Engineer: A tryptophan on one of the target's helices sits where the antibody's heavy and light chains meet. The target is a DUF4406 domain-containing protein from Flavobacterium.

Target sequence: MKKKLYIAGKVTGLPQEDVSQKFAYAAKFFEQKGFAPVNPIQVVDNVNATWQEAMKKCIAALMECDAVFVLPDALQSKGAKLELKLARKMGIPAFESGWLLCKHFEK

Starting antibody Fv: VH: EVQLVESGGGLVQPGGSLRLSCAASGFSIYDFTIHWVRQAPGKGLEWVAATYAKKGSTTYADSVKGRFTISADTSKNTAYLQMNSLRAEDTAVYYCAREHPESGEYLEYWGQGTLVTVSS VL: DIQMTQSPSSLSASVGDRVTITCRASQSISKNLAWYQQKPGKAPKLLIYSASTLQSGVPSRFSGSRSGTDFTLTISSLQPEDFATYYCQQSAYGLTFGQGTKVEIK

In silico complex, binder last:
Amino acid sequence: MKKKLYIAGKVTGLPQEDVSQKFAYAAKFFEQKGFAPVNPIQVVDNVNATWQEAMKKCIAALMECDAVFVLPDALQSKGAKLELKLARKMGIPAFESGWLLCKHFEK
Amino acid sequence: EVQLVESGGGLVQPGGSLRLSCAASGFSIYDFTIHWVRQAPGKGLEWVAATYAKKGSTTYADSVKGRFTISADTSKNTAYLQMNSLRAEDTAVYYCAREHPESGEYLEYWGQGTLVTVSS
Amino acid sequence: DIQMTQSPSSLSASVGDRVTITCRASQSISKNLAWYQQKPGKAPKLLIYSASTLQSGVPSRFSGSRSGTDFTLTISSLQPEDFATYYCQQSAYGLTFGQGTKVEIK
Repeated sequence: MKKKLYIAGKVTGLPQEDVSQKFAYAAKFFEQKGFAPVNPIQVVDNVNATWQEAMKKCIAALMECDAVFVLPDALQSKGAKLELKLARKMGIPAFESGWLLCKHFEK
Repeated sequence: EVQLVESGGGLVQPGGSLRLSCAASGFSIYDFTIHWVRQAPGKGLEWVAATYAKKGSTTYADSVKGRFTISADTSKNTAYLQMNSLRAEDTAVYYCAREHPESGEYLEYWGQGTLVTVSS
Repeated sequence: DIQMTQSPSSLSASVGDRVTITCRASQSISKNLAWYQQKPGKAPKLLIYSASTLQSGVPSRFSGSRSGTDFTLTISSLQPEDFATYYCQQSAYGLTFGQGTKVEIK
């Protein structure tokens, strides 16, 4: 079974194209490494979703993941910080380094 | 005290094979990820492969997948890089390196390198 | 694949000069960056990891910093033993090195 990786990062207050590109880049990288990336932009699938609507869907998706990949701007985001806090409390490991993430699951 | 010593480099024809060795001392390779990094003449550094004997894990750069095999023999405290189907582009000095103990994504100790030349 | 672009490719400097080398990532990589020094015929030596943490035994004249996707290695007062080639290395998306910056005697 492929490991599911939640990608956490900043969305609110950023250009929509930049947001889509950074999540897609990370998702593509980990997909090529044999993971099942969970891209929050695709999970929400609504550019007009309210913050609450998006967070409910994202938290539900996060709870099914084996790990979190932490984008550099995640700590500038209230939503991503909440997701990281939840992940820590639920024992879901989080990684800023893709190398260390892959090493953690390699075998 | 920590040392890594590479050996096994030499001249080989395209399509040929070569096995490199990385003999470690001052630590056990069982406990640390060992890497191979190469440097073509006059060029920069390129990561090649890594092995972590404790977990039996291996990983490879896309440029060498299917052609190179990294392994470790903990009883000899030695890592190996088996290079098959060699190409001119594989010509380089090959270094082995050990991960940093607190930040395992960085390479703290390096060997002196061994030269592999792939030429007709 | 992620690109790590160093600038300048080379520079000439005198002992005592302040030297600044830049590494730019094509994608945001957080603090997942190291700096290595390599002298001719020798293996690279780790100087700085996690963007700004000095490796044990490395002189304090070396420092690293980050601004977005731009990373800077600074040598505050260049010494004779600092003439070498410097490489950055990222670890957010695999392990990728920059092409190097050669620091030469003026």

Analyst: All the structures and outcomes here are computed, and none is measured. Numbering is sequential along each chain, and residues marked heavy or light belong to the antibody. That tryptophan is the target's Trp99.

Engineer: The first round is heavy E105K. Heavy Glu105 hydrogen-bonds to target Ser97 and rests against Trp99 and Leu100.

Analyst: It is expected to hurt badly. No reliable binding pose emerges, possibly because a positive charge is unwelcome near target Lys103.

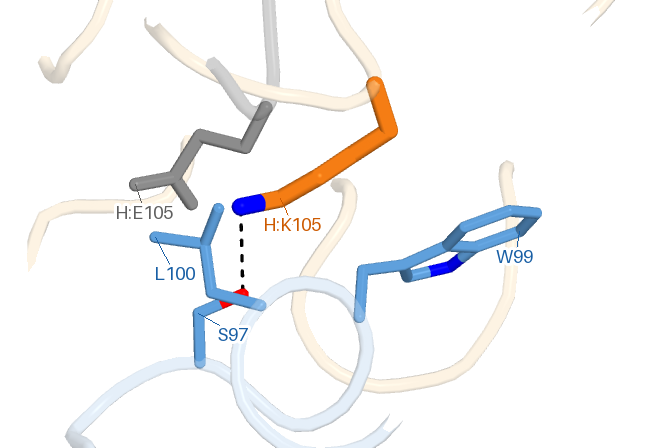
Heavy E105K beside target Ser97, Trp99 and Leu100, with the old side chain gray, the new one orange and target residues blue. In every panel, a dashed line is a polar contact in that particular model; the text goes by what most predictions agree on, which may be fewer bonds.

Engineer: What about light Y93E? The tyrosine lies against target Tyr25, Ala26, Phe29 and Phe69.

Analyst: Expect it to hurt severely. The complex becomes uncertain, probably because a charged carboxylate cannot replace a ring on that hydrophobic patch.

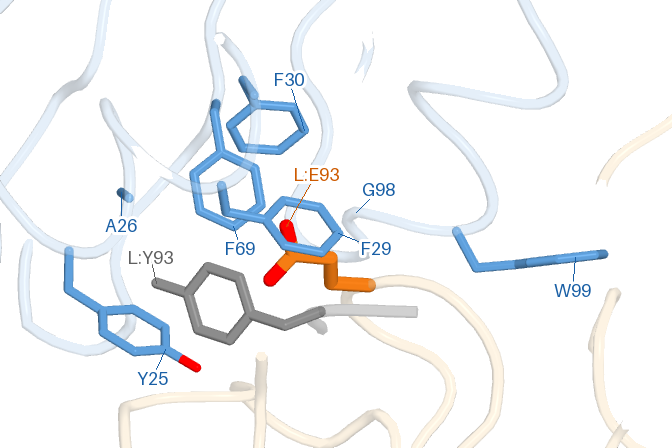
Light Y93E laid onto the earlier pose, near target Tyr25, Ala26, Phe29 and Phe69.

Engineer: And light Q27H, where the glutamine touches target Tyr25?

Analyst: It is expected to make little difference, so the start remains the running best. Histidine keeps the contact, suggesting that either polar side chain will serve.

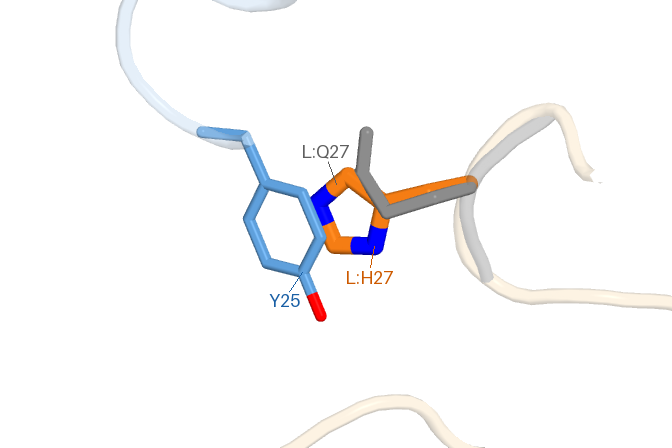
Light Q27H beside target Tyr25.

Engineer: Heavy His35 touches target Trp99. How does H35K fare?

Analyst: The mutation is expected to hurt greatly, and the pose is left unresolved. Burying a charge against the tryptophan is probably costly.

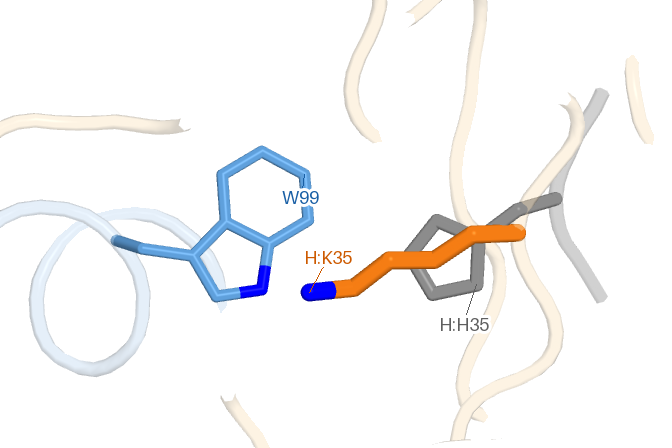
Heavy H35K beside target Trp99.

Engineer: Next is light S30Y. The serine contacts target Pro72 and hydrogen-bonds to Glu96.

Analyst: That is expected to hurt a great deal. There is no dependable model of the complex, but a ring may be too bulky here.

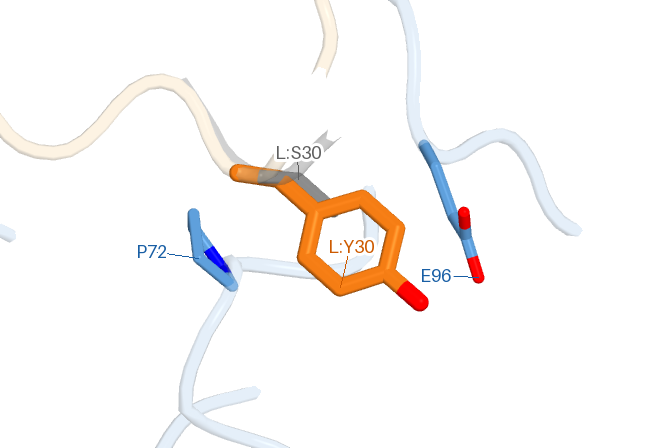
Light S30Y near target Pro72 and Glu96.

Engineer: Take heavy A50M with heavy G56K. The alanine touches target Trp99, while the glycine has no steady contact.

Analyst: Together they are expected to hurt badly, with no clear pose. Methionine may crowd the tryptophan, though either mutation could be responsible.

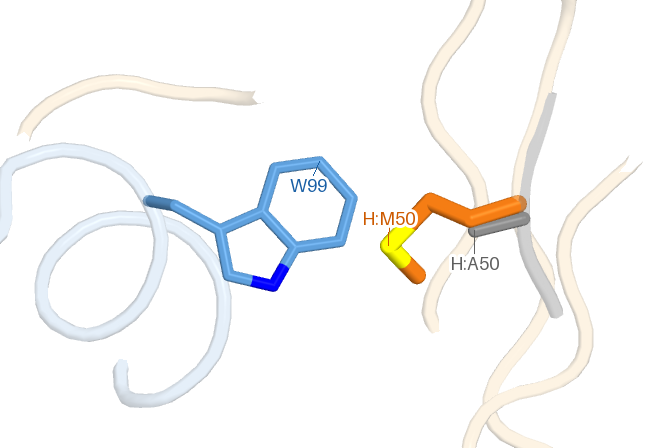
Heavy A50M laid onto the earlier pose, beside target Trp99.

Engineer: What of light S30M with light N32L? The serine meets target Pro72 and Glu96; the asparagine hydrogen-bonds to Glu96's backbone and touches Ser97.

Analyst: This pair is expected to hurt, and its placement is uncertain. Added bulk or lost side-chain hydrogen bonding could explain it, but the mutations cannot be separated.

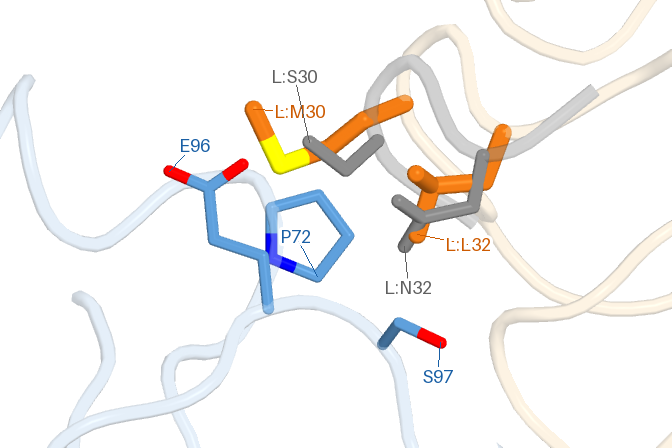
Light S30M and N32L near target Pro72, Glu96 and Ser97.

Engineer: Heavy Thr33 hydrogen-bonds to target Lys103. What does T33E do?

Analyst: It is expected to hurt sharply, leaving no trustworthy pose. Heavy Glu99 already pairs with that lysine, so a second carboxylate may crowd and repel the first.

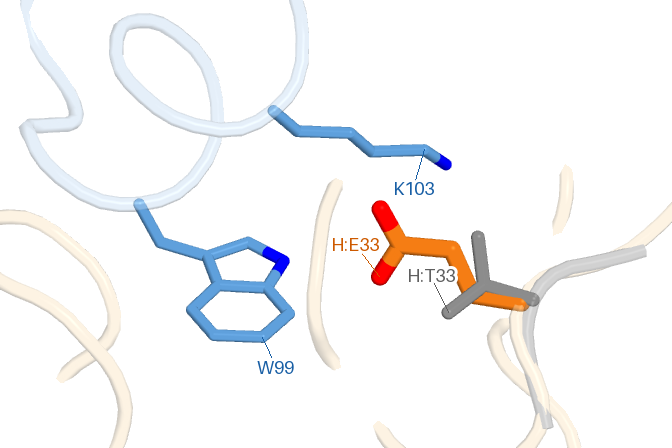
Heavy T33E laid onto the earlier pose, near target Trp99 and Lys103.

Engineer: And heavy D31N? The aspartate makes no consistent contact with the target.

Analyst: The swap is expected to hurt. The pose becomes doubtful, and the contacts do not explain why.

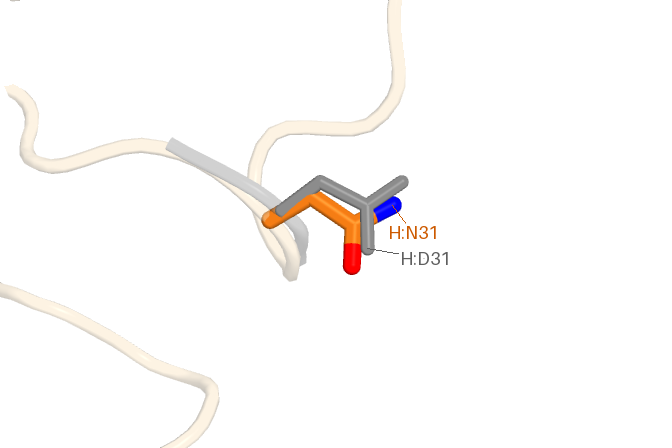
Heavy D31N, with no target residue close enough to draw.

Engineer: Consider heavy T59Y with heavy E99I. The threonine grazes target Trp99 and Glu106, and the glutamate forms a salt bridge with Lys103.

Analyst: They are expected to hurt considerably, and no convincing complex appears. Isoleucine cannot form the salt bridge, though the larger tyrosine may share the blame. The start is still the running best.

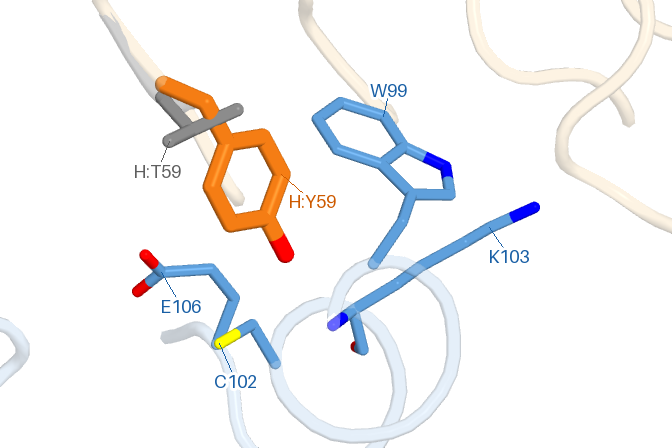
Heavy T59Y laid onto the earlier pose, near target Trp99, Lys103 and Glu106.

Engineer: Now light A92F with light G94D. The alanine shares a backbone hydrogen bond with target Gly98, and the glycine brushes Phe29 and Trp99.

Analyst: These are expected to help greatly, and both enter the running best. Light Phe92 keeps the backbone bond and reaches target Phe69, Leu71, Pro72 and Glu96, while light Asp94 settles against Phe29. Light Tyr93 gains a backbone bond to target Trp99, although heavy Glu105 and light Ser30 lose their hydrogen bonds. Covering more hydrophobic surface plausibly outweighs those losses, but this round cannot divide the credit.

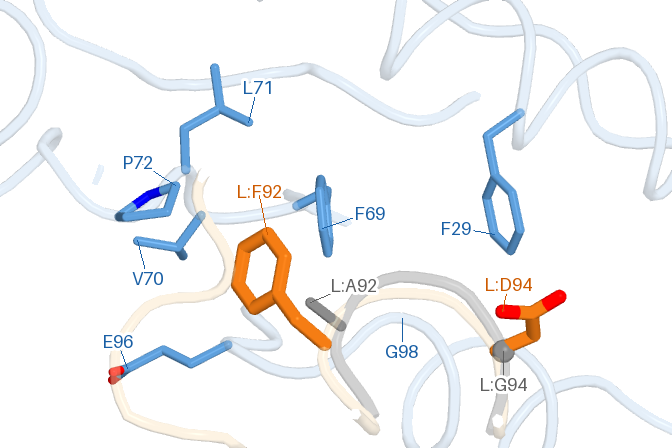
Light A92F and G94D near target Phe29, Phe69, Leu71, Pro72, Glu96 and Gly98.

Engineer: From there, light F92Y changes the ring touching target Phe69, Leu71, Pro72 and Glu96. What follows?

Analyst: Essentially no change is expected, so phenylalanine stays. Tyrosine adds a hydrogen bond to target Val70's backbone but loses the Leu71 contact, perhaps an even trade.

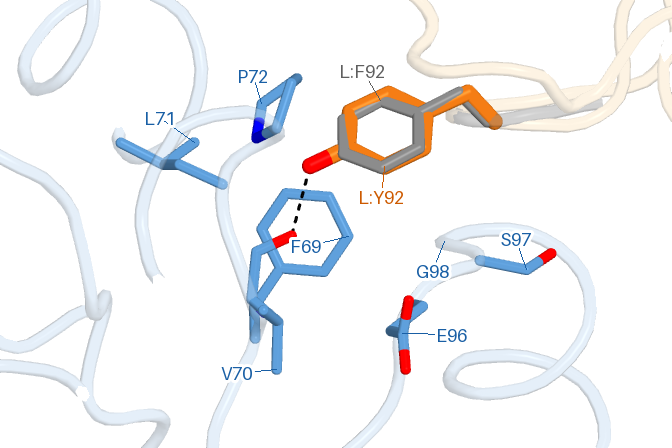
Light F92Y among target Phe69, Val70, Leu71, Pro72 and Glu96.

Engineer: Light Ser28 sits against target Pro72. How about S28D?

Analyst: It is expected to help, and it joins the running best. Aspartate still touches the proline, while light Ile2 stops resting against target Tyr25. Those contacts leave the gain unexplained.

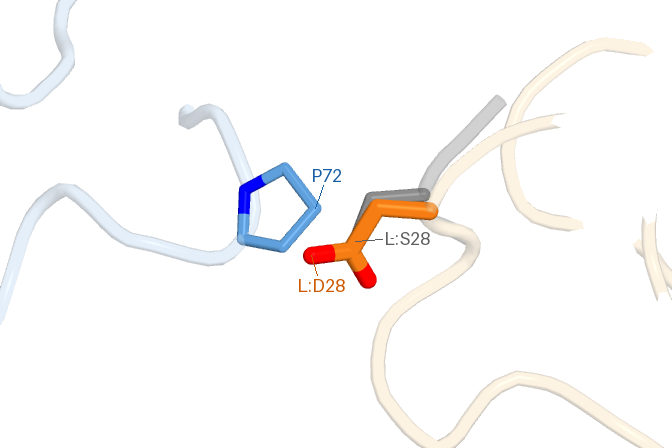
Light S28D beside target Pro72.

Engineer: What about light Y93A? The tyrosine covers target Tyr25, Ala26, Phe29 and Phe69, and bonds to Trp99 backbone to backbone.

Analyst: This is expected to hurt severely, with no settled pose. Alanine adds no charge, so this result and Y93E together point to the missing ring.

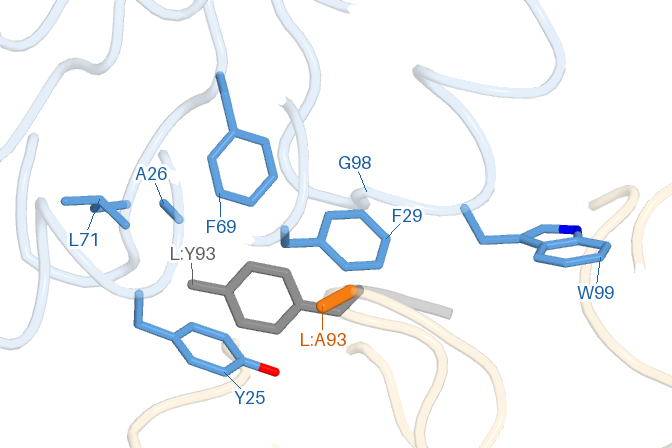
Light Y93A near target Tyr25, Ala26, Phe29, Phe69 and Trp99.

Engineer: And light F92A, replacing the side chain against target Phe69, Leu71, Pro72 and Glu96?

Analyst: Reverting is expected to hurt badly. Only the backbone bond to target Gly98 survives there; heavy Thr59 also loses touch with target Glu106, and heavy Glu105 with Ser97. Light Asp94 is still present, so this isolates the ring's value, which likely comes from filling that hydrophobic space.

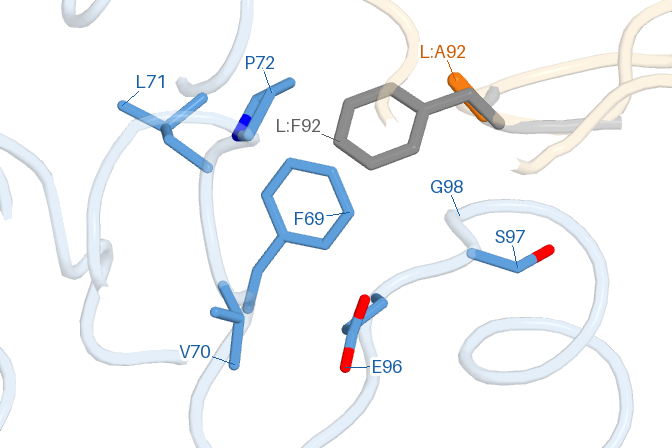
Light F92A near target Phe69, Leu71, Pro72, Glu96 and Gly98.

Engineer: Heavy Gly56 only skims target Lys107. What does G56I do?

Analyst: It is expected to hurt. Isoleucine also just skims the lysine; heavy Tyr52 gains contact with target Lys103, while heavy Thr59 loses Trp99. The loop may need glycine's backbone freedom, which would fit the earlier pair containing G56K too.

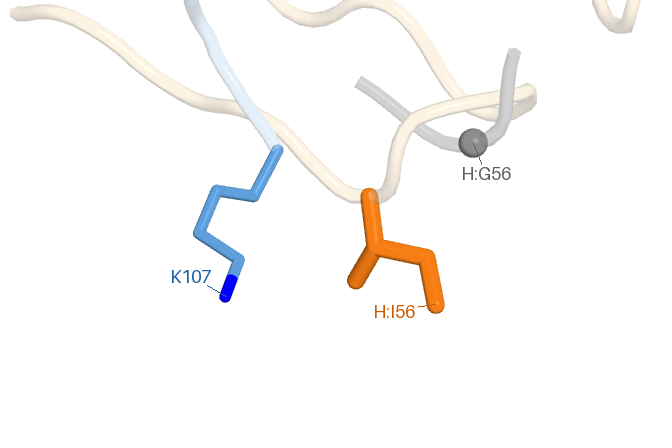
Heavy G56I near target Lys107.

Engineer: Which design is best overall?

Analyst: The one carrying light S28D, A92F and G94D. It is predicted to bind far better than the start, and its modelled interface is confident.

Final sequence: VH: EVQLVESGGGLVQPGGSLRLSCAASGFSIYDFTIHWVRQAPGKGLEWVAATYAKKGSTTYADSVKGRFTISADTSKNTAYLQMNSLRAEDTAVYYCAREHPESGEYLEYWGQGTLVTVSS VL: DIQMTQSPSSLSASVGDRVTITCRASQDISKNLAWYQQKPGKAPKLLIYSASTLQSGVPSRFSGSRSGTDFTLTISSLQPEDFATYYCQQSFYDLTFGQGTKVEIK

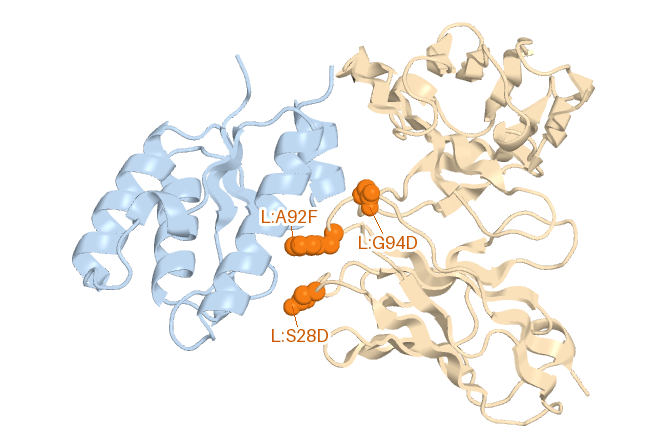
The final complex, with the target pale blue, the binder pale orange and side chains that differ from the start as orange spheres.

Engineer: So what does this target want from a binder?

Analyst: The predictions favor neighboring aromatic rings on the light chain: phenylalanine or tyrosine at 92, against target Phe69 and Pro72, and tyrosine at 93, over Tyr25, Ala26, Phe29 and Phe69. Their backbones bond to target Gly98 and Trp99. Aspartate is favored at light 28, while its separate value at light 94 is unknown.

Around target Trp99, they favor keeping heavy His35, Trp47 and Ala50 and light Leu95, though only the histidine is varied alone. Target Lys103 is met by heavy Thr33 and Glu99, and heavy Glu105 rests against target Ser97 and Leu100.

They disfavor shrinking either light-chain ring to alanine, putting lysine at heavy 35 or 105 or glutamate at heavy 33 or light 93, and adding bulk at light 30 or heavy 56.